# Tuning a nanobody against 4-oxalocrotonate tautomerase

The target is 4-oxalocrotonate tautomerase from Alphaproteobacteria: MPSVRIVTGEWARDRCTELIEAVQAAMVSTIKIPDWDRDITVDVYDATRRAVPTGKSDRFTRVEIKLFSGRSIEAKRALYRAIVDNLAALGVPELETKIILVEVPTPNWGLRGGIAGSEIEIGFKLDV

The starting binder is this nanobody, numbered sequentially along its chain: EVQLVESGGGLVQAGGSLRLSCVASGISISKNMLAWYRQPPGNERDWVATIIKEYLYYADSVKGRFTVSRDNAKNTLYLQMNSLEPEDTATYYCWDQKYNIWGQGTLVTVSS

Predicted starting complex, target first:
């Protein structure tokens, strides 16, 4: 049940769908979510509305992922590498991808019409 | 065994064309994110082109000259390279994102 925000610059205005697909593919291949499990938005900012780290370009891209707690460090490492690689294949330099995971305990998710995540059966393993 | 095998490289005059193939065995590539990379002599590997679902994506240096495509029936990824320039000289590799595997590469040499 990951919830994702992709933040990037004007270079991506016409290619937001590709960014969504690349990040989705990375999650499917590494943390084994079903492909239908999609909650990804893209925010595009011009240079008047964001600052990037010194030495980085308009292509600098931040990927913020909220997900259930409990993924192994190995799964997280694989996810980071896959996101970097997939975004590089869309033209984001490897050193210009920043990934932030926000682990959220299952009681703190309101899902399926307002049910706490701790009270529902999860369809895949969290510790992969 | 799972592998990707590139072919179609060779020596070509500037302005010429080549078509590279990447044949997958042991896996299906029909739904995968796939890409072409190249490594010029003495340099690092550079991204060239990507196919993801129905979307095609190209490095600025090859846009308008190269076309990536996929033939699901042959389990093969293609790179059509037109208007070749000496700067296109490199070993070309294909990459499958889902399995995180690379081919062994095919050398393209563009002479002036």
């Amino acid at each position: 049940m990951p919830s994702v925000r992709i933040v990037t610059g004007e270079w991506a205005r016409d290619r937001c769908t590709e960014l969504i697909e690349a990040v989705q593919a990375a999650m499917v291949s590494t943390i084994k979510i079903p492909d239908w499990d999609r909650d990804i938005t893209v925010d595009v900012y011009d240079a008047t509305r964001r600052a990037v780290p010194t030495g980085k370009s308009d292509r600098f891209t931040r990927v913020e992922i909220k997900l259930f707690s409990g993924r192994s460090i190995e799964a997280k490492r694989a996810l980071y590498r896959a996101i970097v690689d997939n975004l590089a294949a869309l033209g984001v330099p490897e050193l210009e991808t920043k990934i932030i995971l926000v682990e959220v305990p299952t009681p703190n998710w309101g899902l399926r019409g307002g049910i706490a995540g701790s009270e529902i059966e999860i369809g895949f393993k969290l510790d992969v | 065994e799972v592998q990707l095998v590139e072919s179609g490289g060779g020596l070509v005059q500037a302005g010429g064309s080549l078509r590279l193939s990447c044949v997958a065995s042991g896996i299906s590539i029909s739904k995968n994110m796939l890409a072409w990379y190249r490594q010029p002599p003495g340099n690092e590997r550079d991204w060239v082109a990507t196919i993801i679902k129905e979307y095609l994506y190209y490095a600025d240096s090859v846009k308008g000259r190269f076309t990536v495509s996929r033939d699901n029936a042959k389990n093969t990824l293609y790179l059509q390279m037109n208007s070749l320039e000496p700067e296109d000289t490199a070993t070309y590799y294909c990459w499958d994102q889902k399995y995180n595997i690379w081919g062994q590469g095919t050398l393209v040499t563009v002479s002036s």

All structures and binding effects here are computed estimates, untested by experiment.

## CDR2 and CDR3

Problem 1. How does Ile52→Lys + Gln97→Arg compare with the starting design, our first baseline?

Solution. Predicted affinity is far lower. In the baseline, Ile52 rests against the target's Glu21 and Ala22, while Gln97 lies on target Ala25 and Asn86 and hydrogen-bonds to Ser29. With long, charged side chains at both positions, no reliable binding pose emerges. Either swap could be responsible.

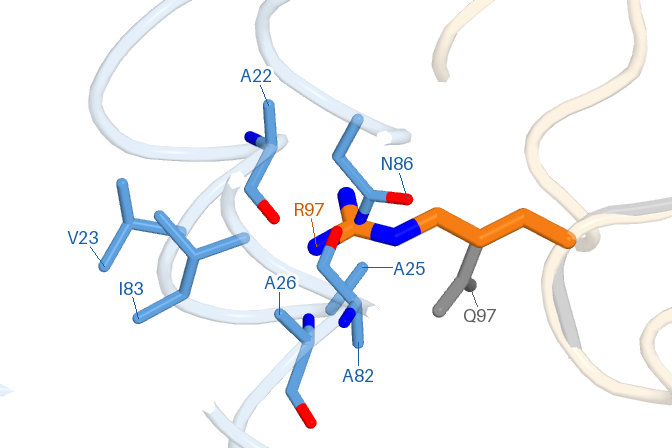
Gln97→Arg overlaid on the baseline pose near target Ala25 and Asn86, with the old side chain gray, the new one orange and target residues blue. Only one of the repeated predictions is pictured each time, with dashes for its possible hydrogen bonds; the discussion ignores those that don't recur across predictions.

Problem 2. What does Ile52→Tyr + Tyr57→His do in CDR2?

Solution. The variant is expected to be a much weaker binder. The baseline's Tyr57 hydrogen-bonds to the target's Arg15 and leans on both it and Leu90. The variant cannot be placed with confidence, and this trial cannot separate shrinking that ring from enlarging position 52.

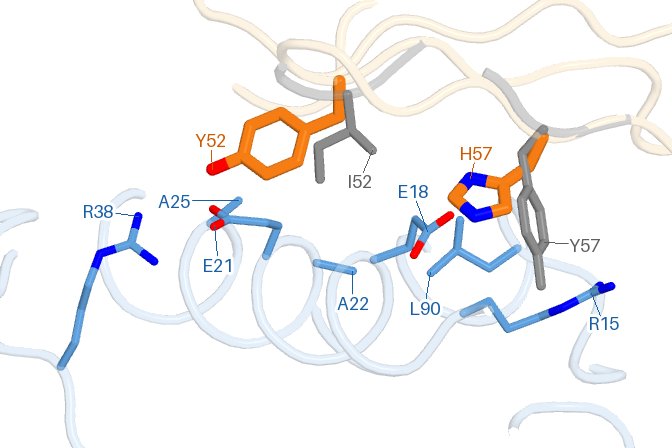
Ile52→Tyr + Tyr57→His overlaid on the baseline pose near target Arg15, Glu21, Ala22 and Leu90.

Problem 3. What about Tyr57→Leu?

Solution. Predicted affinity is much higher, and this design becomes the baseline. Leu57 gives up the target's Arg15 and settles against its Glu18 and Leu90. The binder's Lys53 also loses a salt bridge to target Glu21. A compact, nonpolar fit beside Leu90 seems to be worth more than those polar links.

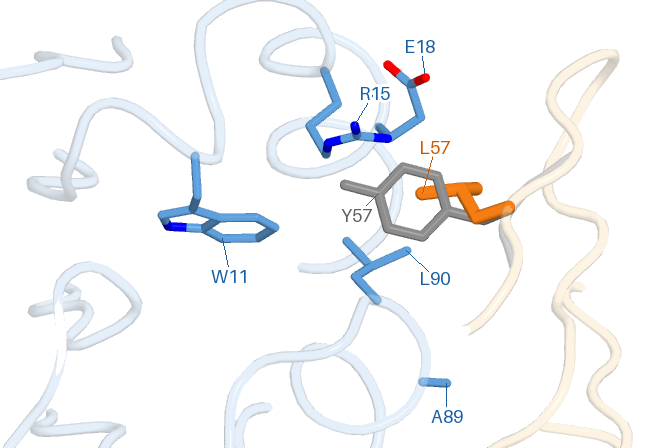
Tyr57→Leu among target Arg15, Glu18 and Leu90.

Problem 4. How does Ile52→His + Lys98→Thr fare?

Solution. A much weaker binder is expected, and its placement is uncertain. Lys98, in CDR3, only grazes the target's Ser29, whereas Ile52 sits directly on target Glu21 and Ala22. The polar ring at 52 is the likelier cause, though the trial does not isolate it.

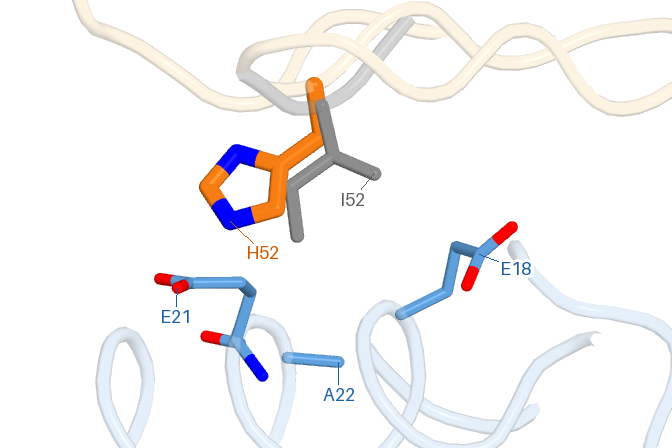
Ile52→His overlaid on the baseline pose near target Glu21 and Ala22.

## CDR1 and CDR2

Problem 5. What follows from Ala35→Gln in CDR1?

Solution. Predicted affinity is far lower. The binder's Ala35 just brushes the target's Ala89, and with glutamine there the model finds no dependable pose. A light contact may mark a space too tight for a long, polar side chain.

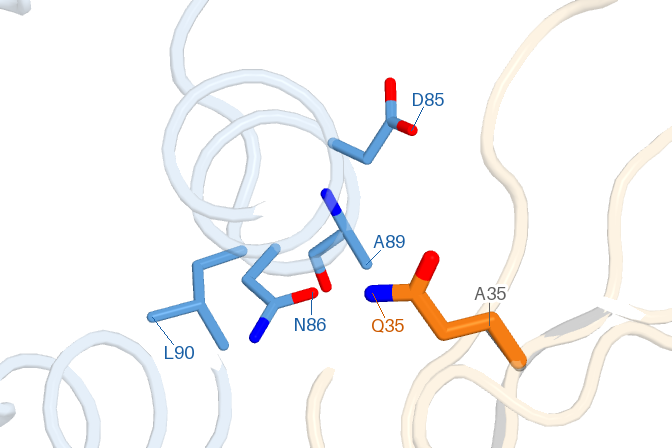
Ala35→Gln overlaid on the baseline pose near target Asn86 and Ala89.

Problem 6. What is the effect of Ala35→Asp + Tyr55→Leu?

Solution. This variant is expected to bind far more weakly and has no trustworthy pose. Aspartate would bring a charge beside the target's nonpolar Ala89, while leucine removes the ring that covers target Thr17 and Glu18. Either could be costly.

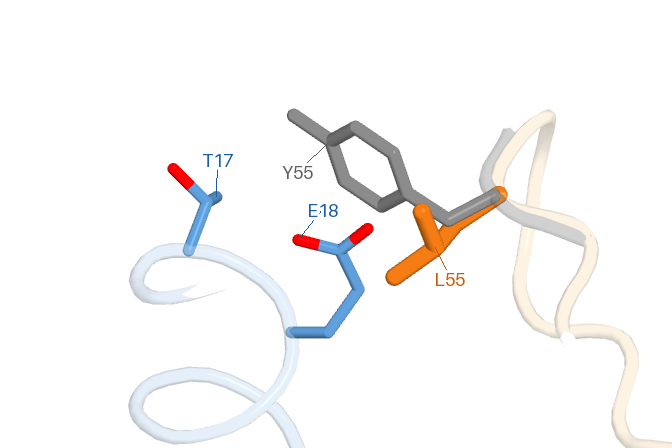
Tyr55→Leu overlaid on the baseline pose near target Thr17 and Glu18.

Problem 7. How does Asn32→Asp in CDR1 affect the design?

Solution. Predicted affinity is about the same, so the baseline stays. Neither side chain keeps a lasting contact with the target, which probably explains why the added charge matters so little.

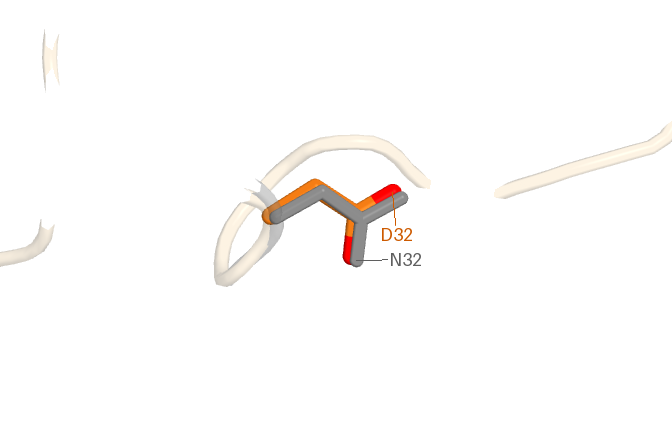
Asn32→Asp, with no target residue near enough to draw.

Problem 8. What happens with Tyr55→Glu + Leu57→Phe?

Solution. Predicted affinity is much lower, and the binding arrangement becomes doubtful. Glu55 would put a negative charge beside the target's Glu18. Phe57 returns a bulky ring to the spot by target Leu90 where leucine outdid tyrosine. Both are plausible liabilities.

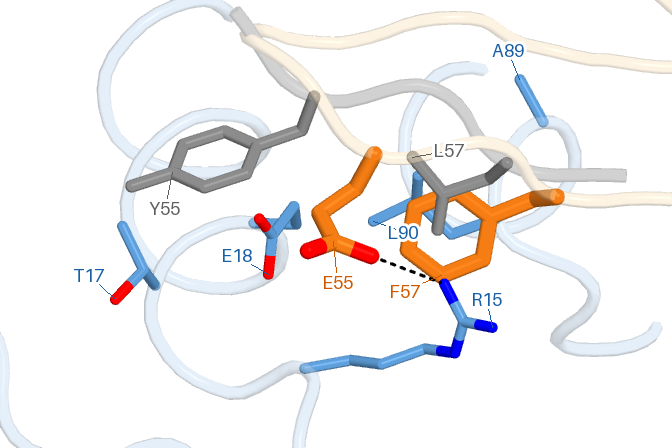
Tyr55→Glu + Leu57→Phe near target Thr17, Glu18 and Leu90.

Problem 9. Where does Ser28→Thr in CDR1 leave the design?

Solution. Expected binding is essentially unchanged, and the swap is not kept. Position 28 has no steady hold on the target with or without the extra methyl group.

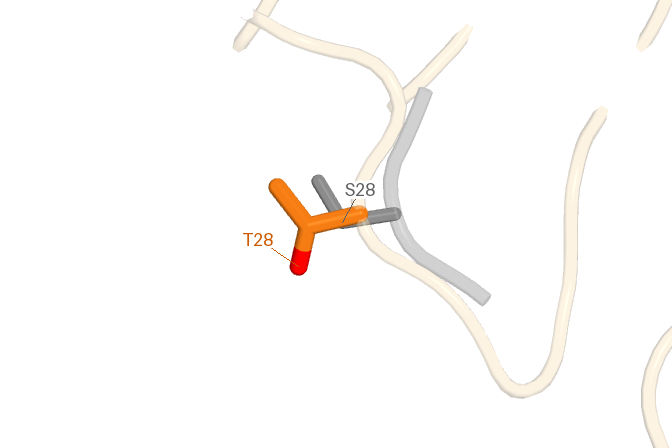
Ser28→Thr, with no target residue within drawing range.

Problem 10. What does Ile52→Arg do?

Solution. It gives a far weaker predicted binder with no convincing pose. Arginine might seem a natural partner for the target's Glu21, but isoleucine also covers target Ala22. The site appears to need a compact, nonpolar shape more than an opposite charge.

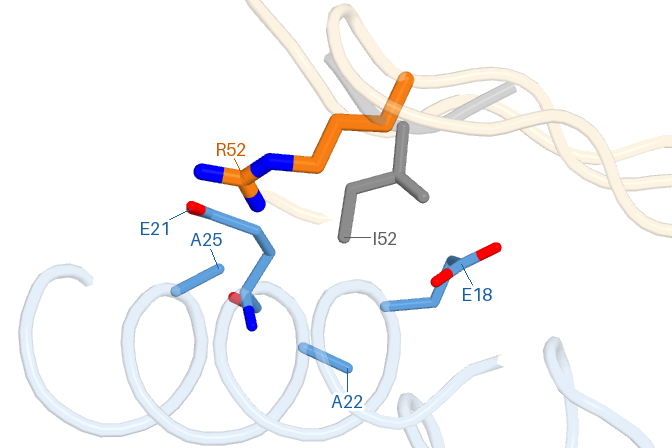
Ile52→Arg overlaid on the baseline pose near target Glu18, Glu21 and Ala22.

Problem 11. And Ile52→Phe?

Solution. Predicted affinity is far lower. Phe52 still meets the target's Glu21 and Ala22. Elsewhere in the binder, Thr50 gains packing on target Ala89, Lys53 regains its salt bridge to target Glu21, and Lys63 is no longer near the like-charged target Arg15. These seemingly helpful changes do not explain the loss, but every replacement tried at 52 is larger than isoleucine, which suggests a size limit.

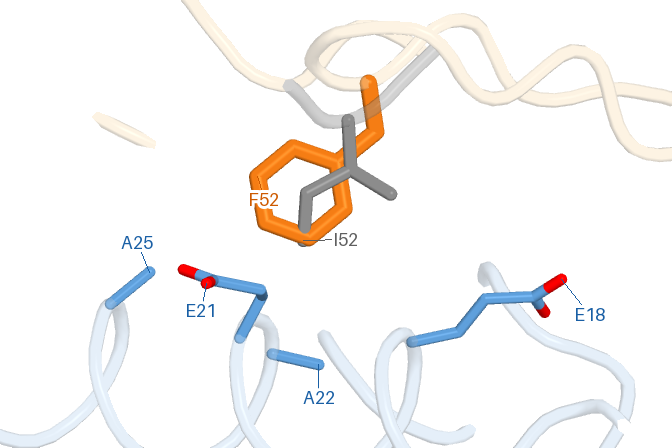
Ile52→Phe beside target Glu21 and Ala22.

## Across the three CDRs

Problem 12. What comes of Asn100→Ser in CDR3?

Solution. Predicted affinity holds about level, and the baseline stands. Neither asparagine nor serine engages the target consistently, so shortening the side chain apparently costs little.

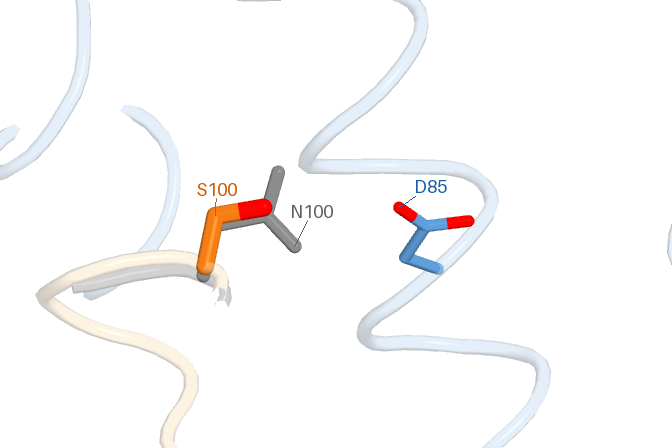
Asn100→Ser, with target Asp85 drawn.

Problem 13. How does Met33→Ser in CDR1 compare?

Solution. The result is expected to be a much weaker binder, without a well-defined pose. Met33 lies against the target's Asn86. Serine is probably too short and polar to fill the same space.

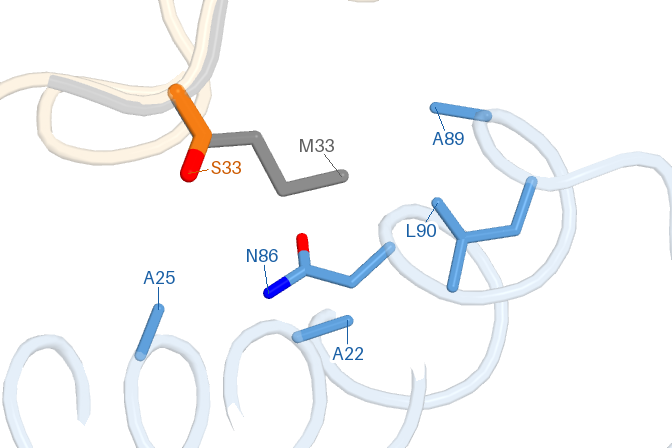
Met33→Ser overlaid on the baseline pose near target Ala22, Asn86 and Ala89.

Problem 14. What does Tyr55→Asn bring?

Solution. Predicted affinity is much lower. Asn55 still touches the target's Glu18 and adds a hydrogen bond to it, but loses target Thr17. The broad tyrosine ring seems more valuable than that bond, a reading consistent with the paired trials that put leucine or glutamate here.

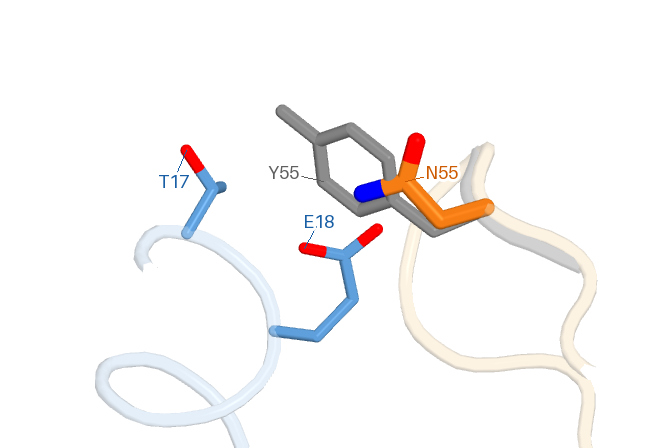
Tyr55→Asn beside target Thr17 and Glu18.

Problem 15. How does Thr50→Ile in CDR2 turn out?

Solution. Far weaker binding is expected, and the pose is unreliable. Thr50 hydrogen-bonds to the backbone of the target's Ala89. Isoleucine is similarly branched but larger and lacks a hydroxyl, so it probably forfeits that bond and may crowd the site.

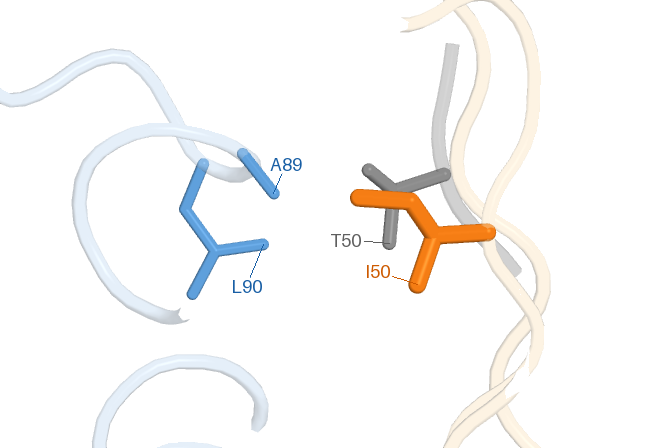
Thr50→Ile beside target Ala89 and Leu90.

Problem 16. What about Met33→Trp?

Solution. Predicted affinity is far lower, with no credible placement on the target. The rigid double ring may not fit where methionine meets target Asn86. Since serine also fares poorly, this position seems to call for a flexible, nonpolar side chain of intermediate size.

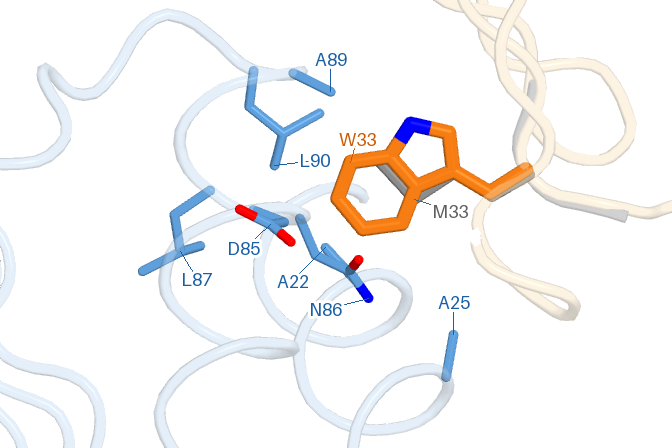
Met33→Trp overlaid on the baseline pose near target Ala22, Asn86 and Ala89.

Problem 17. What is the result of Asn32→Asp + Lys98→Pro?

Solution. The variant is expected to be a stronger binder and becomes the baseline. Asp32 still has no regular target contact, and Pro98 skims the target's Ser29 as lysine did, so contacts do not account for the gain. Asn32→Asp alone made little difference, which points to the proline or the combination. Proline may stiffen CDR3 in a useful shape.

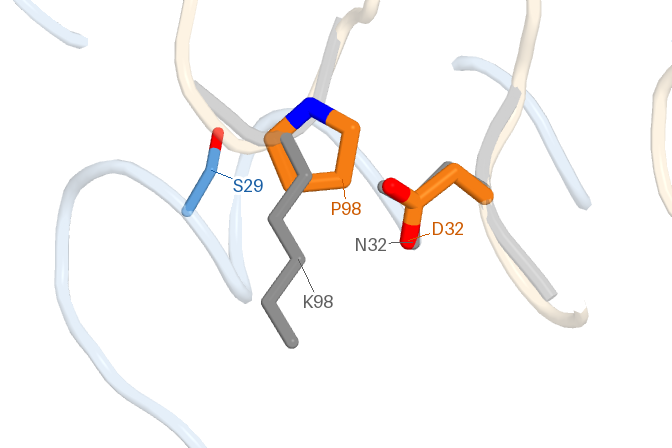
Asn32→Asp + Lys98→Pro, with target Ser29 drawn.

## The whole interface

The best design carries Asn32→Asp + Tyr57→Leu + Lys98→Pro. Its predicted affinity is far higher than the starting design's, and its interface is modeled with confidence.

Its sequence is: EVQLVESGGGLVQAGGSLRLSCVASGISISKDMLAWYRQPPGNERDWVATIIKEYLLYADSVKGRFTVSRDNAKNTLYLQMNSLEPEDTATYYCWDQPYNIWGQGTLVTVSS

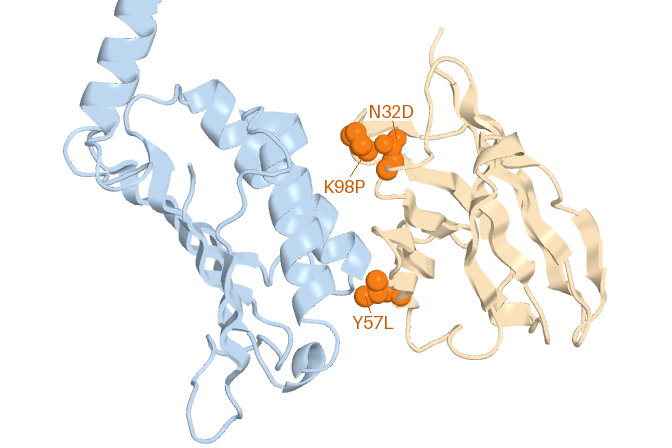
The final complex, with the target pale blue, the binder pale orange and side chains that differ from the start as orange spheres.

The predictions favor closely fitted side chains on the target's helices at residues 17–29 and 85–90. In the binder, that means compact, nonpolar Leu57 against target Glu18 and Leu90, and Ile52 against target Glu21 and Ala22. It also means a broad Tyr55 ring over target Thr17 and Glu18, and flexible Met33 on target Asn86. Facing target Ala89, the models prefer a small residue at 35 and a hydroxyl at 50. Proline at 98, alongside Asp32, is favored too.

Other binder contacts persist without being tested individually. Framework Trp47 covers target Ala89 through Gly91 and hydrogen-bonds to the Ala89 backbone. Trp95 lies on target Asp85 and Asn86, Gln97 hydrogen-bonds to target Ser29, and Lys53 ends up in a salt bridge with target Asp35.

The predictions argue against bulk or charge at binder positions 35 and 52, a much smaller or larger residue at 33, losing the hydroxyl at 50, and trading the ring at 55 for a hydrogen bond.